The target is a fungal DUF1748-domain-containing protein: MGILGKAIHLSVDLVLVSTALAGIKRNTGLTPKTEIAGNTEVQGYLGKYLDVGEYVFDSSVGIMNASGYFVRK

The starting binder is a 125-residue nanobody: QVQLQESGGGLVQAGGSLRLSCAASGRTDDIRVMGWFRQAPGKEREFVATISWSHGVTYYTDSVKGRFTISRDNAKNTVYLQMNSLKPDDTAVYYCAAFKVTRDSSGRYVLYNYWGQGTQVTVSS

Structure prediction before any mutation:
């Protein structure tokens, strides 16, 4: 497996994890503490990572709302 | 609660360019994503592009990648859609959308779509 293929798989998995965390945040209010990283630069990257998940989650919901194929229960 | 006003639509020859604008006003806090959809006559409304309000992350439908660019100006509460290399298939009414999170009476977080009135884009061959 090439290094590009491994990077793509990891990237997809990380996005899926951050999207799931966004769903957990919407349902429970629980979200990872970025302060756990210790390093302020790493804290910034972790925050951006979580923001990608929220963007994917919110965009997906908005597109689903617009599609006509989903209902609100 | 949120009002969206599109502008910049019109008639253009194939291969040409247009820039659409959408200004948001009213209760714009908690908008998460803004974007563009389009609807051609006799077709369902189709997703075009989204941009995250906080960090500017973008996503495009395949048919517009490389030709359309979505951007934002936070100071003006405005999003733009730069449309280059236009094709007759791009002819549609373009709608600005805002995806806003609110808390309903039961305490659930709900994402609602707010829509502009649409702007016509016509691409002649």
């Amino acid at each position: 497996m090439g290094i590009l293929g491994k990077a793509i798989h990891l990237s997809v998995d990380l996005v899926l994890v951050s999207t799931a965390l966004a769903g957990i945040k919407r349902n429970t209010g629980l979200t990872p503490k970025t302060e756990i990283a210790g390093n302020t630069e790493v804290q910034g990257y972790l925050g951006k990572y979580l923001d990608v998940g929220e963007y994917v989650f919110d965009s997906s919901v908005g597109i689903m709302n617009a599609s006509g194929y989903f209902v609100r229960k | 609660q949120v009002q969206l006003q599109e502008s910049g639509g019109g008639l253009v020859q194939a291969g040409g360019s247009l820039r659409l604008s959408c200004a948001a006003s009213g209760r714009t806090d908690d908008i998460r994503v803004m974007g563009w959809f389009r609807q051609a006559p006799g077709k369902e409304r189709e997703f075009v592009a989204t941009i995250s309000w906080s960090h500017g992350v973008t996503y495009y439908t395949d048919s517009v990648k490389g030709r359309f660019t979505i951007s934002r100006d936070n100071a003006k509460n405005t999003v733009y859609l730069q449309m280059n290399s236009l094709k007759p298939d791009d002819t549609a009414v373009y709608y600005c959308a805002a995806f806003k999170v609110t808390r309903d009476s039961s305490g659930r977080y709900v994402l609602y779509n707010y829509w502009g009135q649409g702007t016509q884009v016509t691409v002649s061959s």

The site is a mostly helical surface running from target Asp51 to Ala66, together with Arg26 and the tail around Arg72 and Lys73. All three of the nanobody's CDR loops touch it, as does part of its framework. Numbering is sequential along each chain and follows no antibody scheme. Every structure and outcome here is computed, not measured.

What happens when binder serine 52 and phenylalanine 99 both go to histidine? Ser52, in CDR2, rests against target Tyr55, and Phe99, in CDR3, against Ser59 and Gly62.

Prediction: The modelled interface deteriorates sharply, leaving no reliable binding geometry. Crowding at 52 or added polarity at 99 could be responsible.

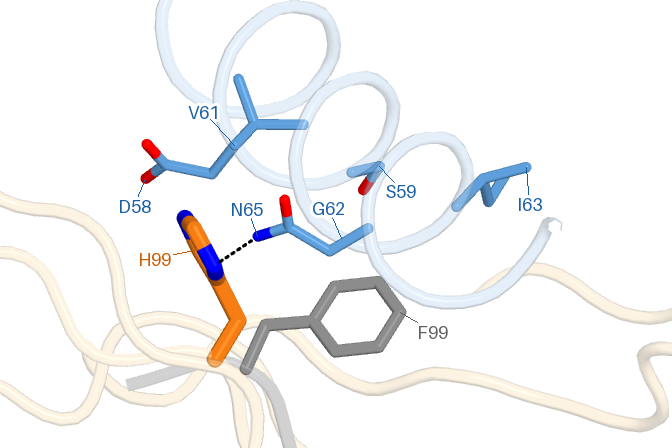
Phenylalanine 99 to histidine near target Ser59 and Gly62, with the old side chain gray, the new one orange and target residues blue. Throughout, dashed lines are the polar contacts of just the one model drawn; the description keeps to bonds found in a majority of the models.

How does binder leucine 111 to methionine fare? This CDR3 residue packs against target Asp58 and Val61 and makes backbone hydrogen bonds to Asn65 and Arg72.

Prediction: The substitution is predicted to be highly damaging, and the nanobody finds no convincing placement. The contacts do not explain why.

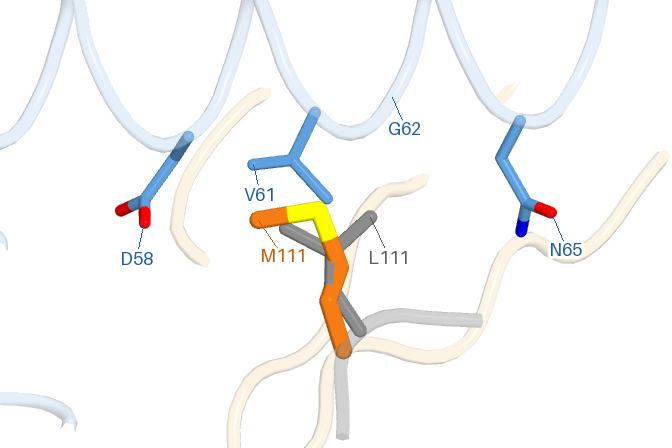
Leucine 111 to methionine near target Asp58 and Val61.

And leucine 111 to methionine together with valine 57 to methionine? Binder Val57, in CDR2, touches only target Tyr55.

Prediction: The modelled interface improves, and this mutant becomes the current lead. Met111 keeps leucine's contacts, while Met57 reaches Asp51 and Val52 as well as Tyr55. Since Met111 alone fares badly, the longer reach at 57 probably makes the difference.

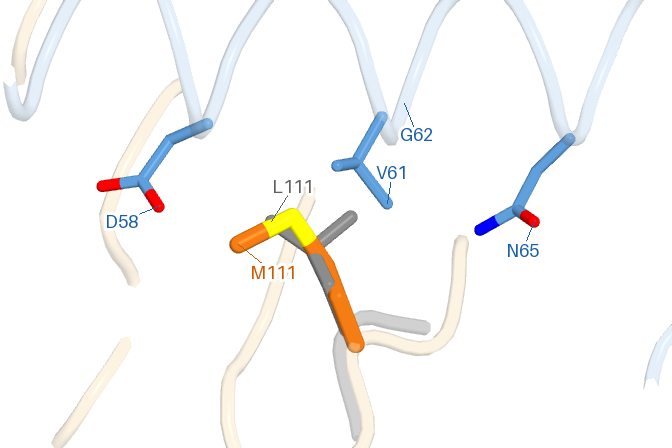
Leucine 111 to methionine beside target Asp58, Val61 and Asn65.

What about binder phenylalanine 99 to isoleucine with tyrosine 109 to histidine? Phe99 covers target Ser59 and Gly62, while Tyr109, also in CDR3, only grazes Arg26.

Prediction: This mutant is expected to be a weaker binder. His109 hydrogen-bonds to the Arg26 backbone and Met111 gains target Phe57, but Ile99 loses Ser59 and binder Val110 loses Arg72. The losses may outweigh the gains.

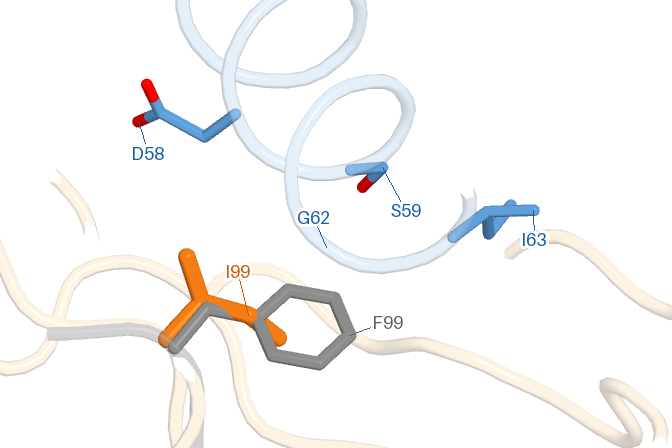
Phenylalanine 99 to isoleucine near target Ser59 and Gly62.

What follows from binder phenylalanine 99 to glutamine with methionine 111 to leucine? Both lie against the target helix, between Asp58 and Gly62.

Prediction: The pair is predicted to destabilize the complex severely, with no dependable pose. Leucine serves in the starting design, so suspicion falls on polar Gln99, though neither substitution is isolated.

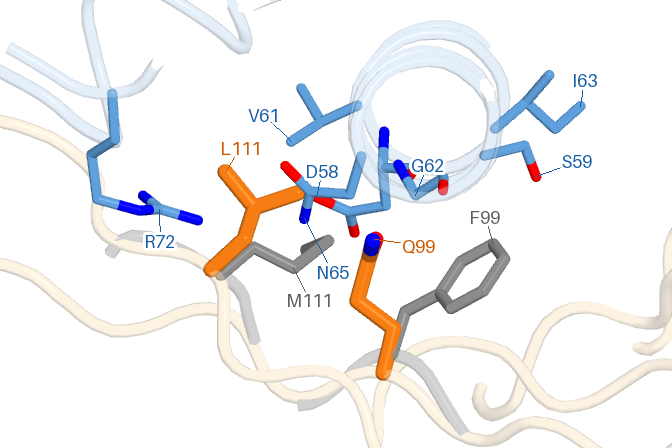
Methionine 111 to leucine and phenylalanine 99 to glutamine, overlaid on the lead's pose near target Asp58 to Gly62.

What does binder arginine 32 to aspartate do? This CDR1 arginine forms salt bridges with target Glu54 and Asp58, but also sits near the positively charged Arg26.

Prediction: Charge reversal is predicted to be strongly deleterious, and no credible complex emerges. It likely trades two salt bridges for repulsion from the same acids.

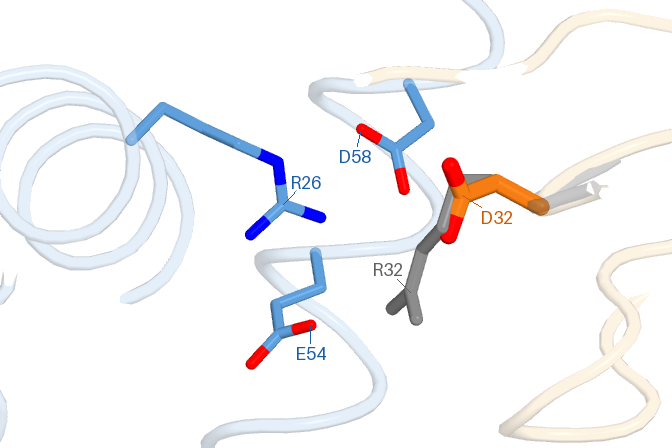
Arginine 32 to aspartate, overlaid on the lead's pose near target Arg26, Glu54 and Asp58.

How about binder phenylalanine 99 to leucine with asparagine 113 to serine? Asn113, in CDR3, hydrogen-bonds to target Asn65 and the backbone of Gly62, the residue that Phe99 also covers.

Prediction: The modelled interface deteriorates badly, and the pose becomes uncertain. Serine may be too short to make asparagine's bonds.

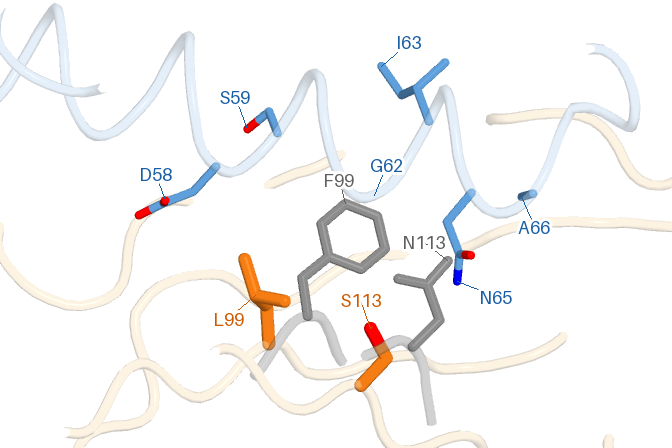
Asparagine 113 to serine and phenylalanine 99 to leucine near target Gly62 and Asn65.

What if phenylalanine 99 to leucine comes with tyrosine 109 to threonine, replacing the binder's light contact with target Arg26?

Prediction: The combination is predicted to be neutral, so the lead stands. Leu99 shifts to Asp58 and Val61, Thr109 packs against Arg26 and bonds to its backbone, and Met111 adds target Arg26 and Phe57. Leucine can thus be accommodated at 99, which points toward Ser113 in the previous mutant, although Thr109 may be compensating here.

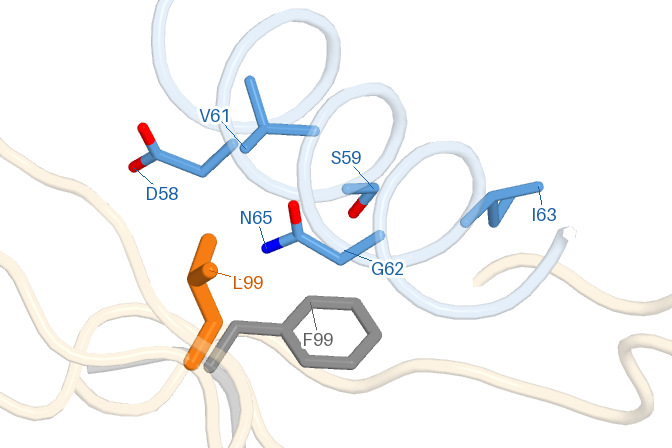
Phenylalanine 99 to leucine near target Asp58, Ser59 and Val61.

What is the effect of binder arginine 108 to serine? This CDR3 arginine hydrogen-bonds to the backbone of target Lys73.

Prediction: Weaker binding is expected. Serine makes no lasting contact, probably for lack of reach, and binder Met57, Tyr59 and Val110 each lose a packing contact.

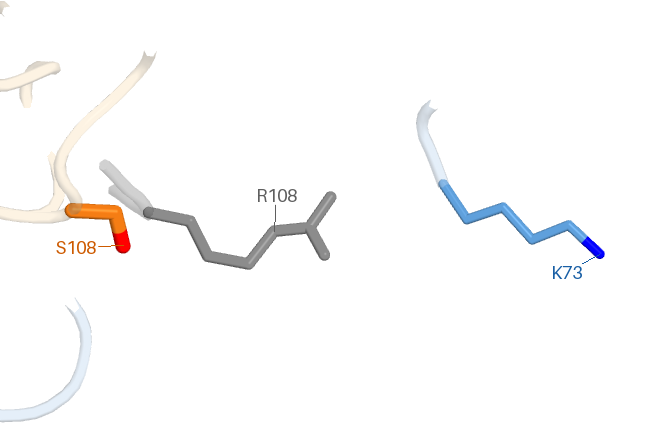
Arginine 108 to serine near target Lys73.

How does the complex respond to binder threonine 50 to methionine with tyrosine 109 to glutamine? Thr50, in CDR2, hydrogen-bonds to target Tyr55, while Tyr109 brushes Arg26.

Prediction: The pair is predicted to be very damaging, with no well-defined binding mode. Methionine's bulk and lack of a hydroxyl are plausible causes, but Gln109 may contribute.

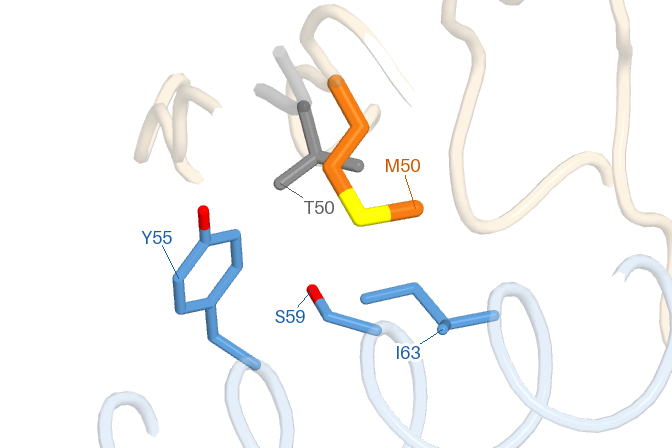
Threonine 50 to methionine near target Tyr55 and Ser59.

What comes of binder tyrosine 112 to phenylalanine? This CDR3 residue makes only glancing contact with target Asn65 and Arg72.

Prediction: The substitution is predicted to be beneficial, and Phe112 joins the current lead. Its ring packs against Arg72, although binder Val110 loses that contact. Dropping the hydroxyl may let the ring settle closer to the arginine.

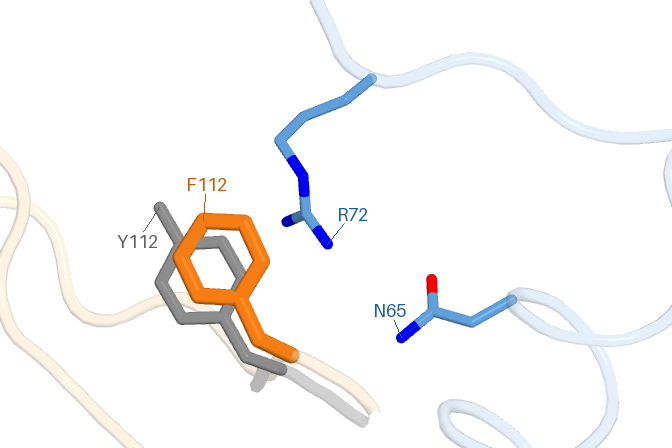
Tyrosine 112 to phenylalanine near target Asn65 and Arg72.

What about binder threonine 50 to histidine, at the position that hydrogen-bonds to target Tyr55?

Prediction: A far weaker binder is expected, with no trustworthy pose. Histidine can form hydrogen bonds, so its size or geometry is the likelier problem.

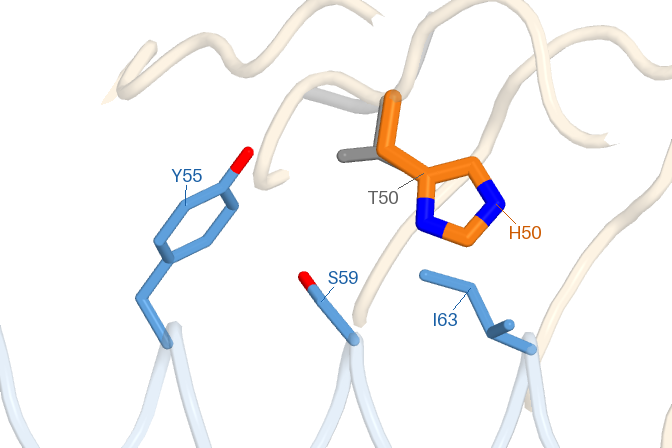
Threonine 50 to histidine near target Tyr55 and Ser59.

How do binder tyrosine 109 to histidine and phenylalanine 112 to leucine behave together? In the current lead, these rings rest on target Arg26 and Arg72, respectively.

Prediction: Both together are predicted to be tolerated, without displacing the lead. His109 keeps the Arg26 contact, while Leu112 only skims Asn65 and Arg72. Close packing at 112 therefore seems dispensable in this pairing.

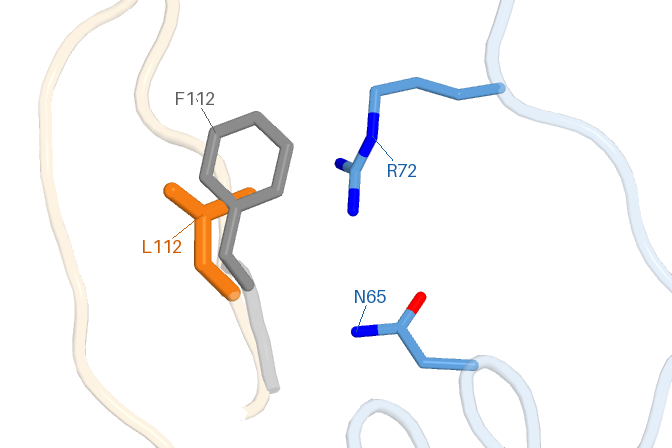
Phenylalanine 112 to leucine near target Asn65 and Arg72.

What happens with binder threonine 50 to aspartate, again opposite target Tyr55?

Prediction: This substitution is predicted to stabilize the complex and enters the current lead. Asp50 hydrogen-bonds to both Tyr55 and Ser59, and binder framework Arg45 gains a bond to the Ala66 backbone. A compact carboxylate appears well suited to these two hydroxyl-bearing residues.

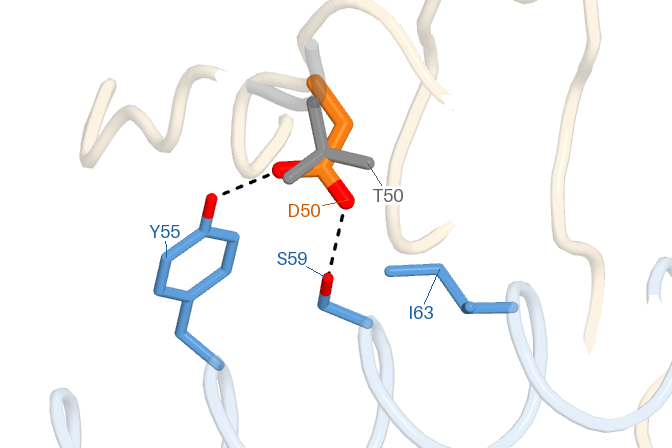
Threonine 50 to aspartate near target Tyr55 and Ser59.

How does binder arginine 108 to lysine affect the contact with the target's Lys73 backbone?

Prediction: The modelled interface is essentially unchanged, and the lead keeps arginine. Lysine makes the same bond, suggesting that either long, positively charged donor will do.

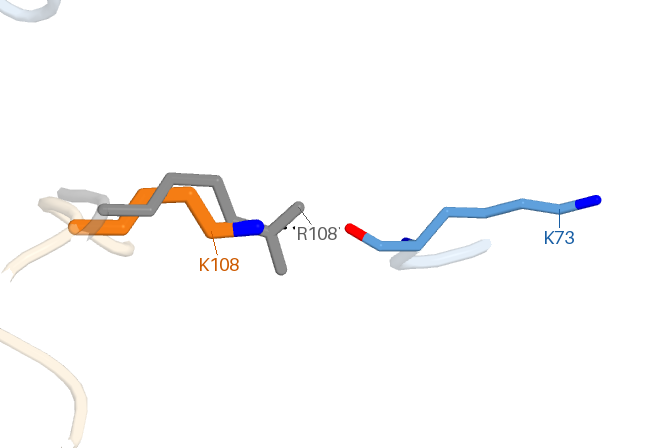
Arginine 108 to lysine near target Lys73.

What does binder methionine 57 to valine do? Met57 spans target Asp51, Val52 and Tyr55.

Prediction: The reversion is predicted to be strongly deleterious. Valine keeps Asp51 and Tyr55 but misses Val52. Binder His55 gains a bond to Glu54, yet binder Val33 and Tyr59 each lose an interaction with Tyr55. Methionine's length apparently helps seat this whole region.

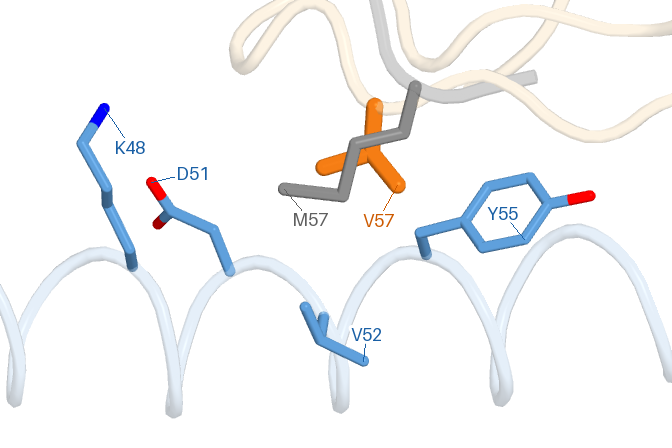
Methionine 57 to valine near target Asp51, Val52 and Tyr55.

What about binder serine 52 to threonine with tyrosine 109 to proline? Ser52 lies against target Tyr55, and Tyr109 against Arg26.

Prediction: The modelled interface deteriorates drastically, with no settled pose. Proline may distort CDR3, or threonine may crowd Tyr55; this mutant cannot separate the two.

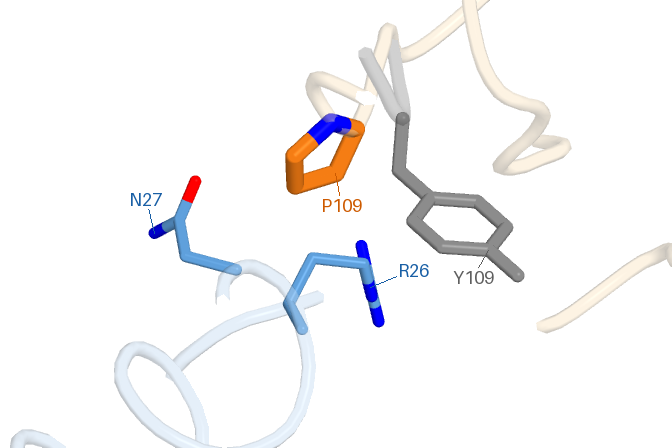
Tyrosine 109 to proline, overlaid on the lead's pose near target Arg26 and Asn27.

How does binder aspartate 50 to asparagine compare? Asp50 bonds to target Tyr55 and Ser59.

Prediction: The amide is predicted to be deleterious. Asn50 keeps both bonds, but packing shifts around binder Val33, Tyr59, Phe99 and Met111. The charged carboxylate may simply be the stronger acceptor.

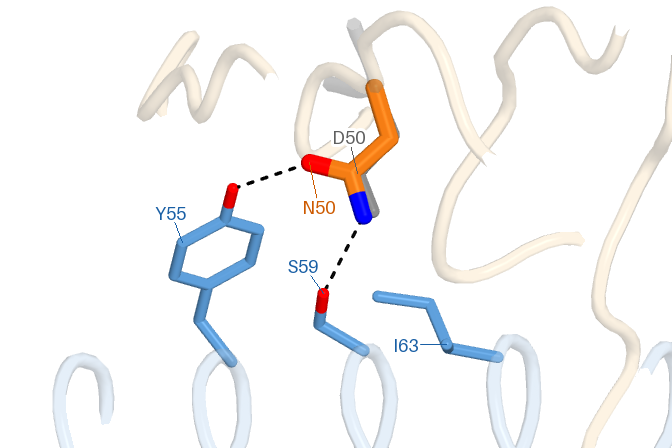
Aspartate 50 to asparagine near target Tyr55 and Ser59.

What results from binder aspartate 50 to threonine with phenylalanine 112 to lysine? Asp50 links target Tyr55 and Ser59, while Phe112 rests on Arg72.

Prediction: This mutant is expected to bind more weakly. Thr50 bonds only to Tyr55, Lys112 leaves Arg72 and just brushes Asn65, and binder Arg45 loses Ala66. Both the missing Ser59 bond and like charges near Arg72 could matter.

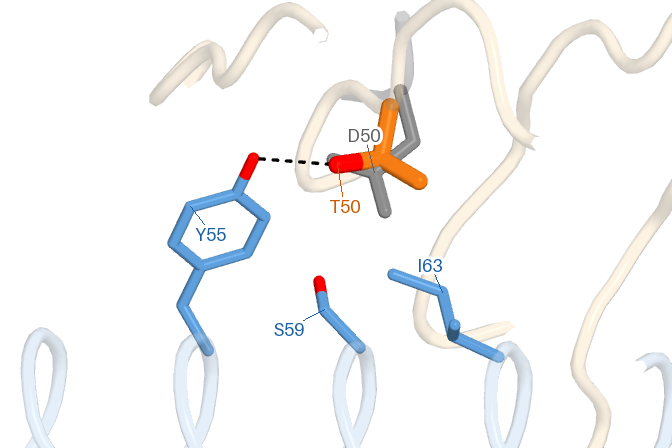
Aspartate 50 to threonine near target Tyr55 and Ser59.

The best design carries threonine 50 to aspartate, valine 57 to methionine, leucine 111 to methionine and tyrosine 112 to phenylalanine. It has a confidently modelled interface and is expected to be a much stronger binder than the starting nanobody.

Its sequence is: QVQLQESGGGLVQAGGSLRLSCAASGRTDDIRVMGWFRQAPGKEREFVADISWSHGMTYYTDSVKGRFTISRDNAKNTVYLQMNSLKPDDTAVYYCAAFKVTRDSSGRYVMFNYWGQGTQVTVSS

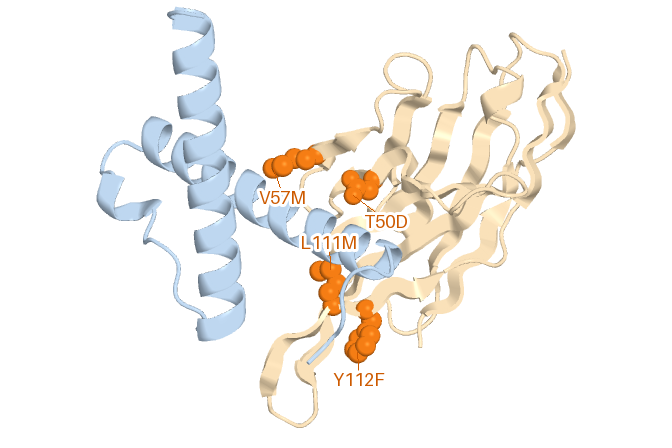
The final complex, with the target pale blue, the binder pale orange and the side chains that differ from the start as orange spheres.

The predictions favor a binder that surrounds target Tyr55, with aspartate at 50 bonding to it and to Ser59, and a long hydrophobic side chain at 57 reaching Val52. They also favor a positive charge at 32 facing target Glu54 and Asp58.

In CDR3, they favor phenylalanine or possibly leucine at 99, arginine or lysine at 108, and phenylalanine at 112 against target Arg72. Met111 lies on target Asp58 and Val61 but fares well only alongside Met57, and Asn113 seems worth keeping for its bonds to target Gly62 and Asn65. Position 109 is more permissive.

The models argue against bulk at 50, an acid at 32 and short side chains at 57 or 108. Larger residues at 52, polar ones at 99, proline at 109 and lysine at 112 also look risky, though that evidence comes only from paired substitutions.